Our target was a phage tail protein from Bacillales, and the stretch we worked with may be only one domain of it. Tail proteins help a phage recognize its bacterial host and deliver its DNA. Here is the chain, numbered from its first residue.

Target sequence: MKETFLVKHAVGGRAFIDTGKHPVPYTWEQQGEQWLFSVQMDQPEQIAELLKWKDELNVFVFQEFENEPTRKLWFYVSGDGVQFTEDKGELTIVATSNITYIPDQFSAQ

The site is a patch of strands edged by loops. The strands supply Lys8, Asn58, Phe60, Trp74, Tyr76, Ile99 and Tyr101, so the middle of the patch is rich in aromatic rings, with a positive charge and a polar amide close by. Around it run loops that include Val11, Gly12, Gly13, Ile102, Asp104, Phe106 and Ser107.

The binder was a nanobody, a single antibody domain that reaches its target mostly through three loops, CDR1, CDR2 and CDR3. Its residues are counted straight along the chain, not by an antibody numbering scheme.

Starting nanobody: QVQLVESGGGLVQPGGRLRLSCAASGFIDGIKMMQWYRQSPGTERELVAAIASNGKMKDYGDSVKGRFTISRDNAKTTVYLEMNSLKPEDTATYYCSALVGLRNYWGRGTQVTVSS

Backbone model:
Amino acid sequence: MKETFLVKHAVGGRAFIDTGKHPVPYTWEQQGEQWLFSVQMDQPEQIAELLKWKDELNVFVFQEFENEPTRKLWFYVSGDGVQFTEDKGELTIVATSNITYIPDQFSAQ
Amino acid sequence: QVQLVESGGGLVQPGGRLRLSCAASGFIDGIKMMQWYRQSPGTERELVAAIASNGKMKDYGDSVKGRFTISRDNAKTTVYLEMNSLKPEDTATYYCSALVGLRNYWGRGTQVTVSS
């Protein structure tokens, strides 16, 4: 499985994080009814721009499989769930729900 | 189980605007999100916009950034695409889709032509 993590501005705008183009260390896990993301970031301008728009983020995970369709996860994130810890260089994101789907399967019609 | 009917397409000049509608009927309680896709002859179908059933989560394709707005009515049965600052490159058949489970249902499409 290959995974891509994407954080972008919701109005079809810029990608603040796109591990398919510019890898950064990240992890995510489900904890109870929430999903917790941790991202290592060290570019001050990029961090500041993401935080400026933290109420308008789309967070995606794409999971590519050899013998199955790509799975897309679209996470709901509010600005309250987005924090940057400067001394750790760590962006944390808390999502409270997601929509999981298989975009490639819609082509059957 | 879900039927989708698009309307509002037509011929418009560059810089113009149009509003597309997609009416959903049938088993609408199971819809998780609705999307607009478009396809021009000789190209792959591309995502234009998506709106989740919670009405809060919206996403747009890069090519329509800042020009198009997706919305839905309070009854959650009709989804709209407001298209502003239209360009000849926006000429395509526009399709509505609805996600139920992992499966998308599709409308027949509506034609948008941007030409002088």

In the starting model, CDR2 lay over the strands, CDR1 reached Ile99, Trp74 and Tyr101, and CDR3 sat near Tyr101 and Ile102. Please keep one thing in mind throughout: every structure and every binding effect I describe was computed, and none was measured at the bench. Each candidate was compared with the best design so far, which I'll call the parent.

The first candidate carried isoleucine in place of Leu99, in CDR3. The old leucine rested against the target's Tyr101. This candidate was predicted to bind more tightly than the parent, so it became the new parent. Ile99 kept the contact with Tyr101. Elsewhere, the binder's Tyr60 gained a backbone-to-backbone hydrogen bond with the target's Ala10, while Lys65 let go of Gly13. Leucine and isoleucine are equally greasy and equal in size, so the likely difference is shape: isoleucine branches closer to the backbone, and that may suit the ring better.

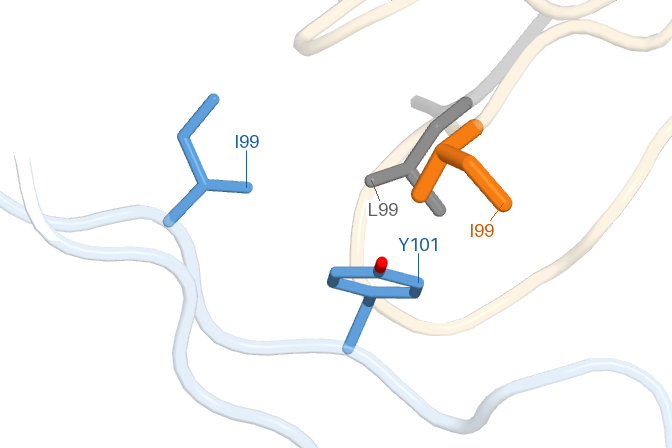
Isoleucine in place of Leu99, near the target's Ile99 and Tyr101, with the old side chain in gray, the new one in orange and the target's residues in blue. These views use one predicted model apiece and draw its polar contacts as dashes; a bond that most other predictions lack is treated as absent in the text.

The next candidate had two mutations in CDR2: phenylalanine in place of Met57 and leucine in place of Asp59. Met57 touched the target's Trp74, Tyr76 and Ile99. Asp59 did more varied work, with a salt bridge to Lys8, a hydrogen bond to Asn58, and contacts with Phe60 and Trp74. In silico the pair underperformed the parent by a wide margin, and the parent stayed. The model could not place this binder with confidence, so the new contacts are unknown. Losing the negative charge opposite Lys8 is a plausible cause, but with two mutations together neither can be blamed on this evidence alone.

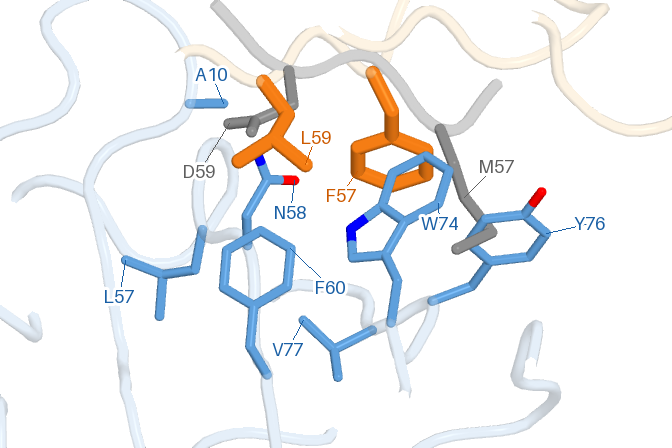
Phenylalanine in place of Met57 and leucine in place of Asp59, with the target's Asn58, Phe60, Trp74 and Tyr76 among the residues drawn.

Then came valine in place of Ala50, also in CDR2. The small alanine sat against the target's Trp74. Computed binding went down steeply, and the parent was kept. Again no trustworthy placement emerged. Valine is only slightly larger than alanine, but if the space beside Trp74 is tight, that extra bulk could be enough to disturb the fit.

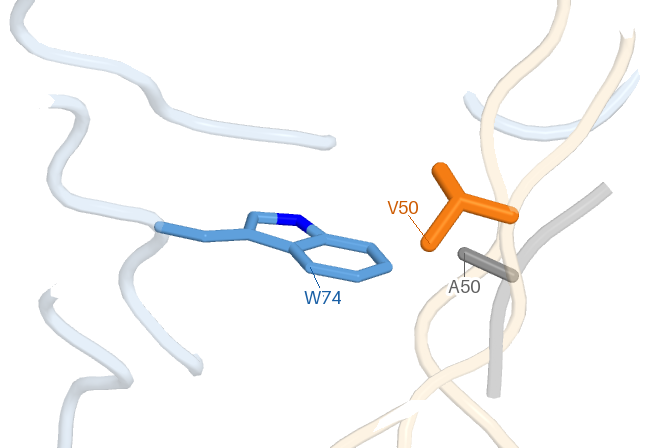
Valine in place of Ala50, facing the target's Trp74.

The next candidate went back to position 59, with tyrosine in place of Asp59. The aspartate's partners were those just described: Lys8 by charge, Asn58 by hydrogen bond, and the rings of Phe60 and Trp74 by contact. A tyrosine could in principle like those rings. The modelled interface deteriorated severely, and the parent held its place. The binder's position could not be settled, so we can't say what Tyr59 touched. The simplest inference is that an aromatic ring, even one with a hydroxyl, doesn't replace a negative charge facing a lysine.

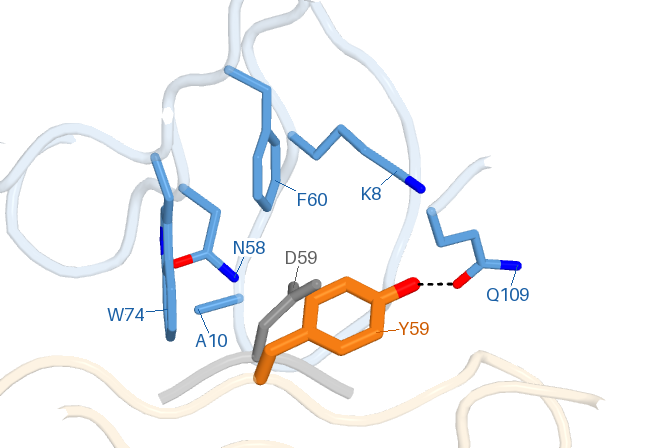
Tyrosine in place of Asp59, with the target's Lys8, Asn58, Phe60 and Trp74 among the residues drawn.

In CDR3, another candidate put phenylalanine in place of Gly101. The glycine came near the target's Thr100 without making real contact. Predicted binding stayed about level, so the parent was not replaced. Phe101 made no firm contact either. Small shifts appeared nearby: the binder's Met33 now met the target's Ile99, and its Trp106 met Asp104. A large side chain that finds nothing to lean on would be expected to change little, and that fits what we saw.

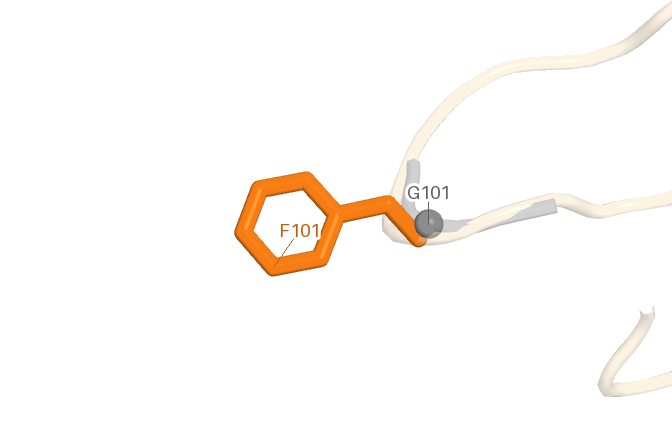
Phenylalanine in place of Gly101, with no target residue close enough to be drawn.

The following candidate carried leucine in place of Asp59, this time as a single mutation. Once more the salt bridge with Lys8, the hydrogen bond to Asn58 and the contacts with Phe60 and Trp74 were at stake. The candidate was predicted to bind far more weakly, and the parent carried on. The binder settled in a different pose, where Leu59 lay against the target's Tyr101, Phe106 and Ala108. A greasy side chain had found greasy company, but had no charge to offer Lys8. This also sheds light on the earlier double mutation: leucine at 59 alone was enough for a large predicted loss, while the effect of phenylalanine at 57 remained unknown.

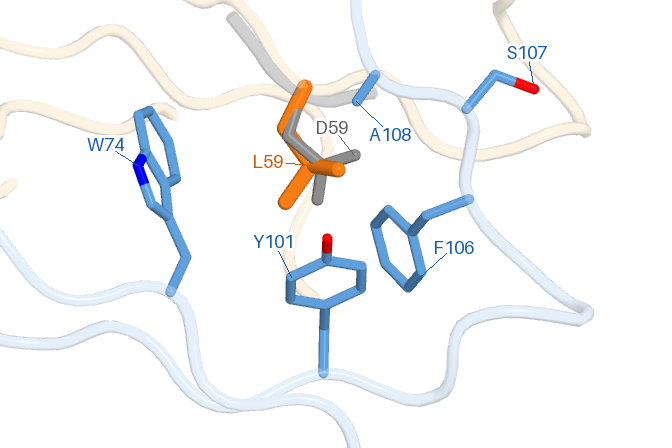
Leucine in place of Asp59, with the old binder laid onto the new pose and the target's Trp74, Tyr101, Phe106, Ser107 and Ala108 drawn.

A subtler version came next: asparagine in place of Asp59. Asparagine has nearly the same size and shape as aspartate and can still form hydrogen bonds, but it is neutral. So the question was how much the charge mattered against Lys8, with Asn58, Phe60 and Trp74 alongside. The mutation was predicted to impair binding badly, and the parent remained. No reliable pose came out of the model. Since size hardly changed, the missing negative charge is the likeliest explanation.

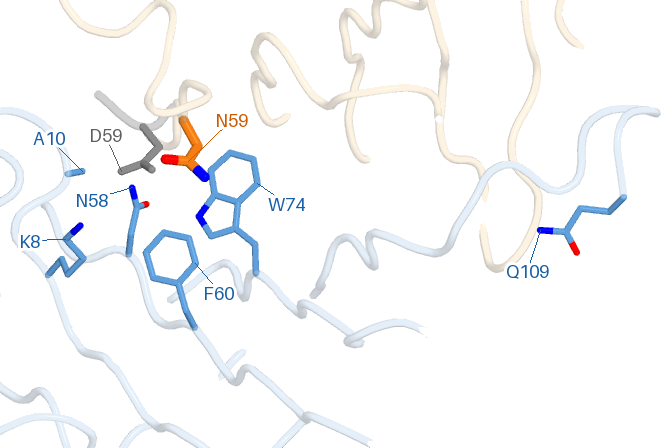
Asparagine in place of Asp59, with the target's Lys8, Asn58, Phe60 and Trp74 among the residues drawn.

The next candidate combined leucine in place of Met33, in CDR1, with proline in place of Gly55, in CDR2. Met33 touched the target's Trp74 and Tyr101, while Gly55 had no lasting contact with the target. The pair outperformed the parent in silico and became the new parent, on top of Ile99. Leu33 kept both of the methionine's partners, Pro55 still touched nothing, and the binder's Lys65 regained Gly13. Those contacts don't really explain the gain. Proline can stiffen a loop, but the two mutations arrived together, so neither earns the credit.

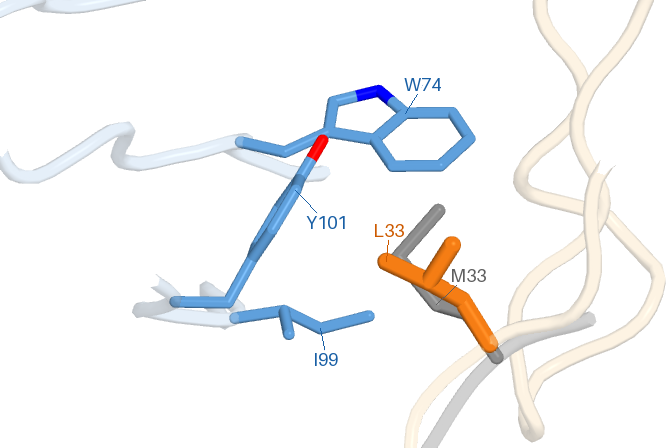
Leucine in place of Met33, near the target's Trp74, Ile99 and Tyr101.

Another pair followed: glutamine in place of Lys58, in CDR2, and phenylalanine in place of Leu102, in CDR3. Lys58 made a hydrogen bond to the target's Asn58 through its backbone, and Leu102 touched Ile102. Computed binding was essentially unchanged, and the parent stayed. Gln58 kept its hydrogen bond, as you might expect when the backbone makes it. Phe102 reached further, touching Thr100, Tyr101 and Ile102. Meanwhile the binder's Lys32 lost its contact with the target's Ile99, and Leu33 exchanged Trp74 for Ile99. The new contacts and the lost ones may simply have offset each other.

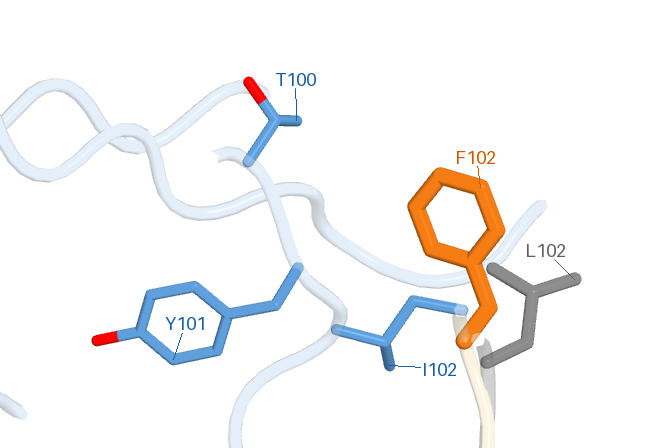
Phenylalanine in place of Leu102, with the target's Thr100, Tyr101 and Ile102.

Back in CDR1, a candidate carried glutamate in place of Leu33, the residue resting on Trp74 and Tyr101. This one was predicted to bind much more weakly, and the parent was retained. Yet Glu33 still touched both rings and even gained a hydrogen bond to Tyr101. Around it, the binder's Lys32 lost a hydrogen bond to the backbone of Thr100, Arg45 lost its salt bridge with Asp104, though it now touched Phe106, and Met57 lost Ile99. The likely reason is that a charged side chain pays a price for sitting among largely nonpolar neighbors, and one hydrogen bond didn't cover it.

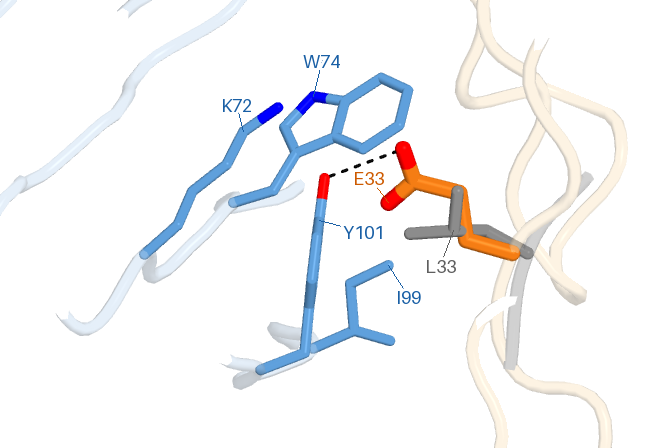
Glutamate in place of Leu33, with the target's Lys72, Trp74, Ile99 and Tyr101.

The next candidate reversed two earlier changes, with methionine in place of Leu33 and leucine in place of Ile99. In the parent, Leu33 touched Trp74 and Tyr101, and the binder's Ile99 touched Tyr101. The modelled interface deteriorated plainly, though not drastically, and the parent stood. Both new side chains kept the old partners. Arg45 gained Phe106, while Lys32 lost its hydrogen bond to the backbone of Thr100. That lost bond may have contributed, but this pair can't tell us which mutation mattered.

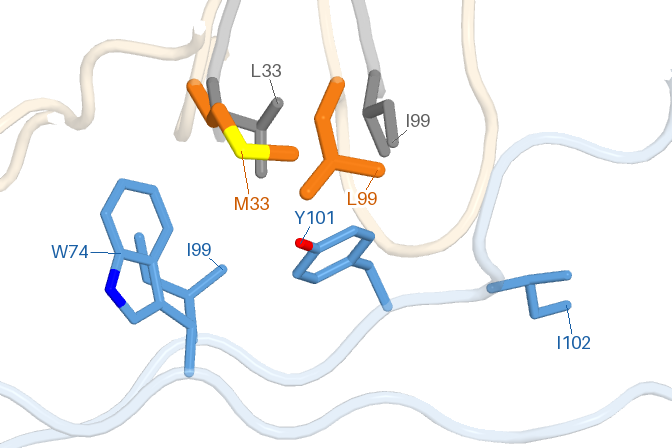
Methionine in place of Leu33 and leucine in place of Ile99, with the target's Trp74, Ile99, Tyr101 and Ile102.

One half of that pair was then tested alone: leucine in place of the binder's Ile99, which rested on Tyr101. By itself the mutation was predicted to weaken binding, again plainly, and the parent was unchanged. Leu99 still touched Tyr101. But Lys32 lost both its contact with Ile99 and its hydrogen bond to the Thr100 backbone, and Arg45 lost its salt bridge with Asp104. This agrees with the very first candidate: at position 99, the side chain branched near the backbone seems to fit better than the one branched further out.

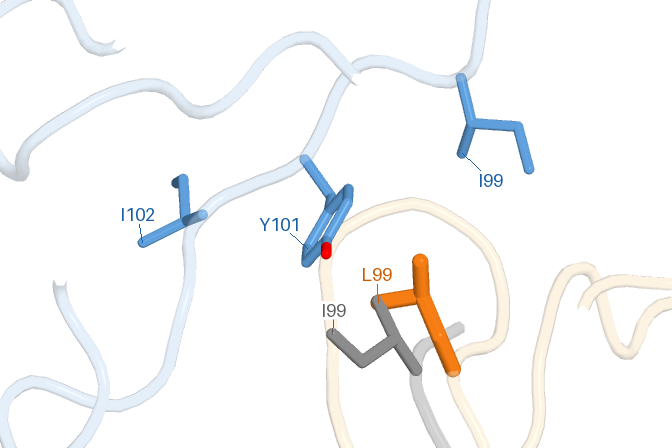
Leucine in place of the binder's Ile99, with the target's Ile99, Tyr101 and Ile102.

Position 59 returned with valine in place of Asp59. The aspartate still held Lys8 and Asn58, and still lay against Phe60 and Trp74. Computed binding went down sharply, so the parent kept its aspartate. The pose shifted, although Val59 did keep contact with Phe60 and Trp74. What it could not keep was the salt bridge or the hydrogen bond. Touching the rings, then, was apparently not the part that mattered most.

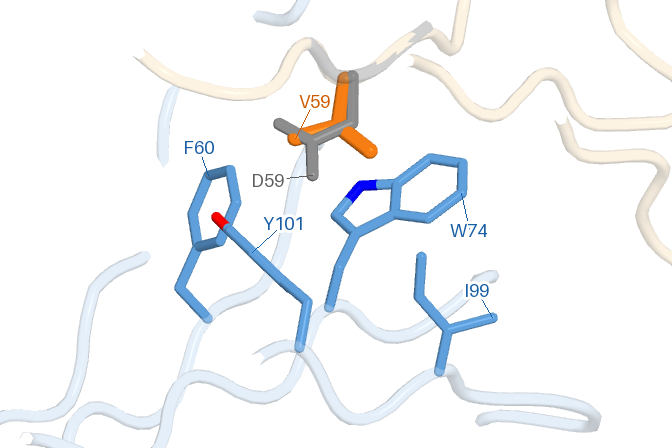
Valine in place of Asp59, with the old binder laid onto the new pose and the target's Phe60, Trp74, Ile99 and Tyr101 drawn.

Next, leucine in place of Asn54, at the tip of CDR2. The asparagine only came close to the target's Tyr76. The candidate underperformed the parent in silico by a clear margin, and the parent went forward. Leu54 made no solid contact, merely approaching Ile99, while Arg45 lost its salt bridge with Asp104 and Lys65 lost Gly13. A greasy side chain without a greasy partner probably had little to contribute here.

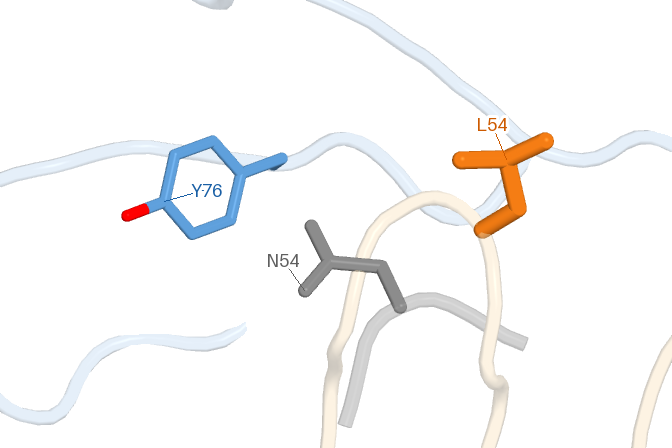
Leucine in place of Asn54, near the target's Tyr76.

Then the charge at 59 was flipped outright, with arginine in place of Asp59, the partner of Lys8 and Asn58. As modelled, binding was much weaker than the parent's, and the parent stayed. Arg59 found things to do: it touched Phe60, Trp74 and Gln109, and made a hydrogen bond to the backbone of Gln109. But it also came close to the target's Lys72, another positive charge, and the salt bridge with Lys8 was gone. Like charges repel, which is a reasonable account of the loss.

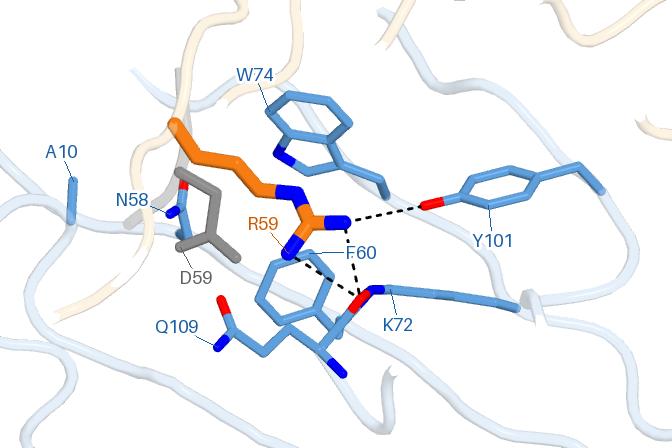
Arginine in place of Asp59, with the target's Asn58, Phe60, Lys72, Trp74 and Gln109 among the residues drawn.

Another double candidate paired glutamate in place of Asp59 with lysine in place of Asn104, in CDR3. Asp59 had its usual partners, Lys8, Asn58, Phe60 and Trp74, and Asn104 had no steady contact with the target. The pair was predicted to impair binding heavily, and the parent survived. No dependable pose was found. Glutamate keeps the negative charge but is longer, so a poor fit at 59 is possible. The lysine could equally be involved, and these results can't separate the two.

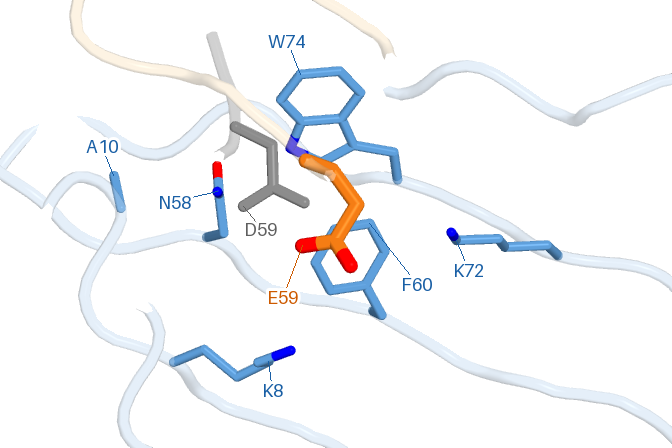
Glutamate in place of Asp59, with the target's Lys8, Asn58, Phe60, Lys72 and Trp74 among the residues drawn.

At the same CDR3 position, the next candidate carried arginine in place of Asn104, which had been touching nothing on the target. Computed binding went up, and this candidate became the new parent. Arg104 made a hydrogen bond to the backbone of Ile102 and touched Asp104. There were small costs: Lys32 and Met57 each lost Ile99, and Lys65 lost Gly13, while Leu33 gained Ile99. The likely reason is that a long, positive side chain reached an acidic residue that the asparagine had left alone.

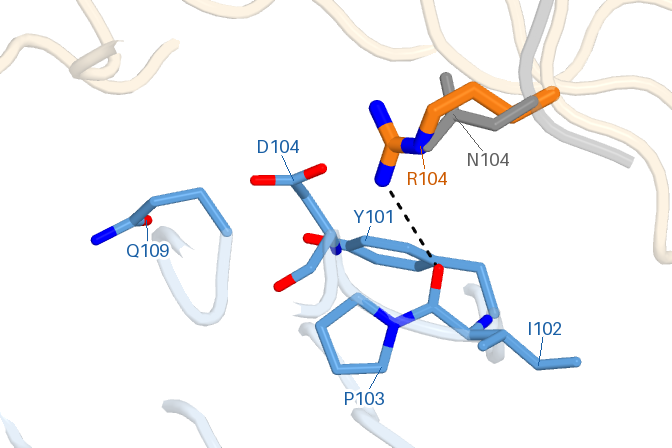
Arginine in place of Asn104, with the target's Tyr101, Ile102, Pro103, Asp104 and Gln109.

Position 54 came up again, with phenylalanine in place of Asn54, which still only skirted the target's Tyr76 and Ser97. The modelled interface deteriorated, this time by a large amount, and the parent was kept. The model gave no placement we could rely on. Like leucine before it, phenylalanine swapped a small polar side chain for a bulkier, nonpolar one, and this spot seems to reward neither.

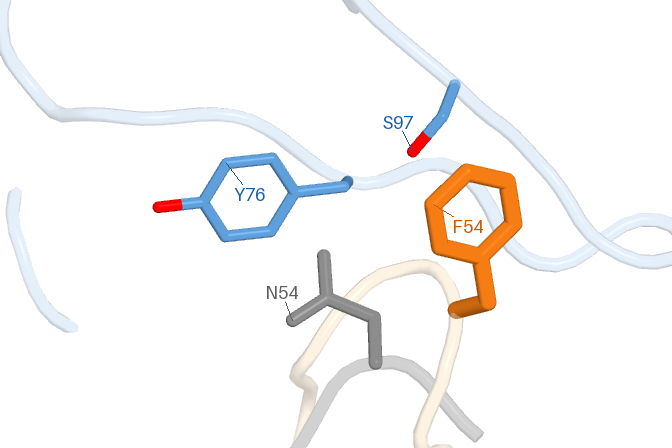
Phenylalanine in place of Asn54, laid onto the earlier design's pose, with the target's Tyr76 and Ser97.

Also in CDR2, a candidate carried leucine in place of Lys56, which lay along the target's Tyr76. It was predicted to bind far more weakly than the parent, and so it was not carried forward. Here too the pose was uncertain. Leucine might have been expected to sit well against a ring, so the old contact doesn't explain the size of the loss. All we can say is that the lysine's length and positive charge went missing together.

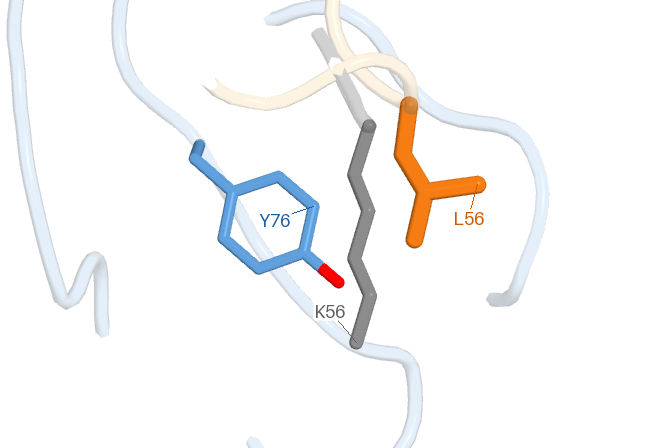
Leucine in place of Lys56, facing the target's Tyr76.

That leaves the candidate with Arg104 as the overall best. It also carried Ile99, Leu33 and Pro55, and it was predicted to bind far more tightly than the starting nanobody, with a confident modelled interface.

Best nanobody: QVQLVESGGGLVQPGGRLRLSCAASGFIDGIKLMQWYRQSPGTERELVAAIASNPKMKDYGDSVKGRFTISRDNAKTTVYLEMNSLKPEDTATYYCSAIVGLRRYWGRGTQVTVSS

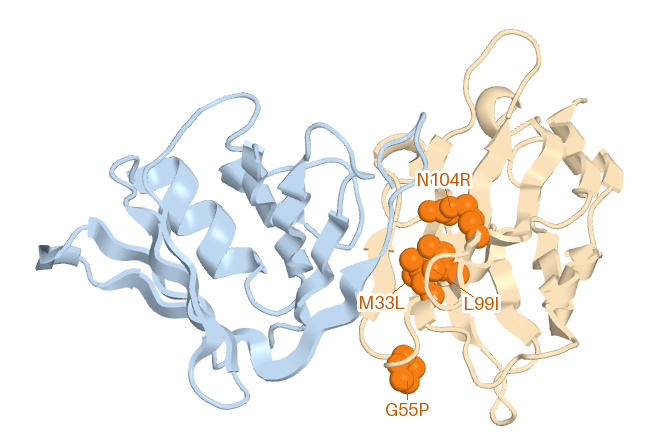
The whole final complex, with the target in pale blue, the binder in pale orange and the side chains that differ from the start as orange spheres.

So what does this target want from a binder? The predictions favor, above all, an aspartate at binder position 59, facing Lys8 and Asn58. Leucine, tyrosine, asparagine, valine and arginine each led to a large predicted loss on their own. Glutamate was seen only alongside lysine at 104, so its case stays open. Charge seems essential there, and contact with the neighboring rings did not make up for it.

Around Trp74 and Tyr101, the predictions favor compact, nonpolar side chains of the right shape: alanine rather than valine at 50, isoleucine rather than leucine at 99, and leucine at 33, where glutamate fared badly. Whether leucine truly beats methionine at 33 is unsettled, because each swap came with another mutation; the same doubt covers proline at 55.

On the rim, polar and charged residues did well. Arginine at 104 is favored for reaching Asp104 and the backbone of Ile102, and Arg45 forms a salt bridge with that same aspartate in the final model. Lysine at 56 and asparagine at 54 are best left alone, since the greasy replacements tried there were predicted to hurt. Phenylalanine at 101 changed little, as did the joint change at 58 and 102, so those positions look more forgiving. In short, the predictions favor a negative charge for Lys8, a snug nonpolar fit against the central rings, and a positive charge for Asp104, and they advise against adding grease or bulk where no partner is waiting.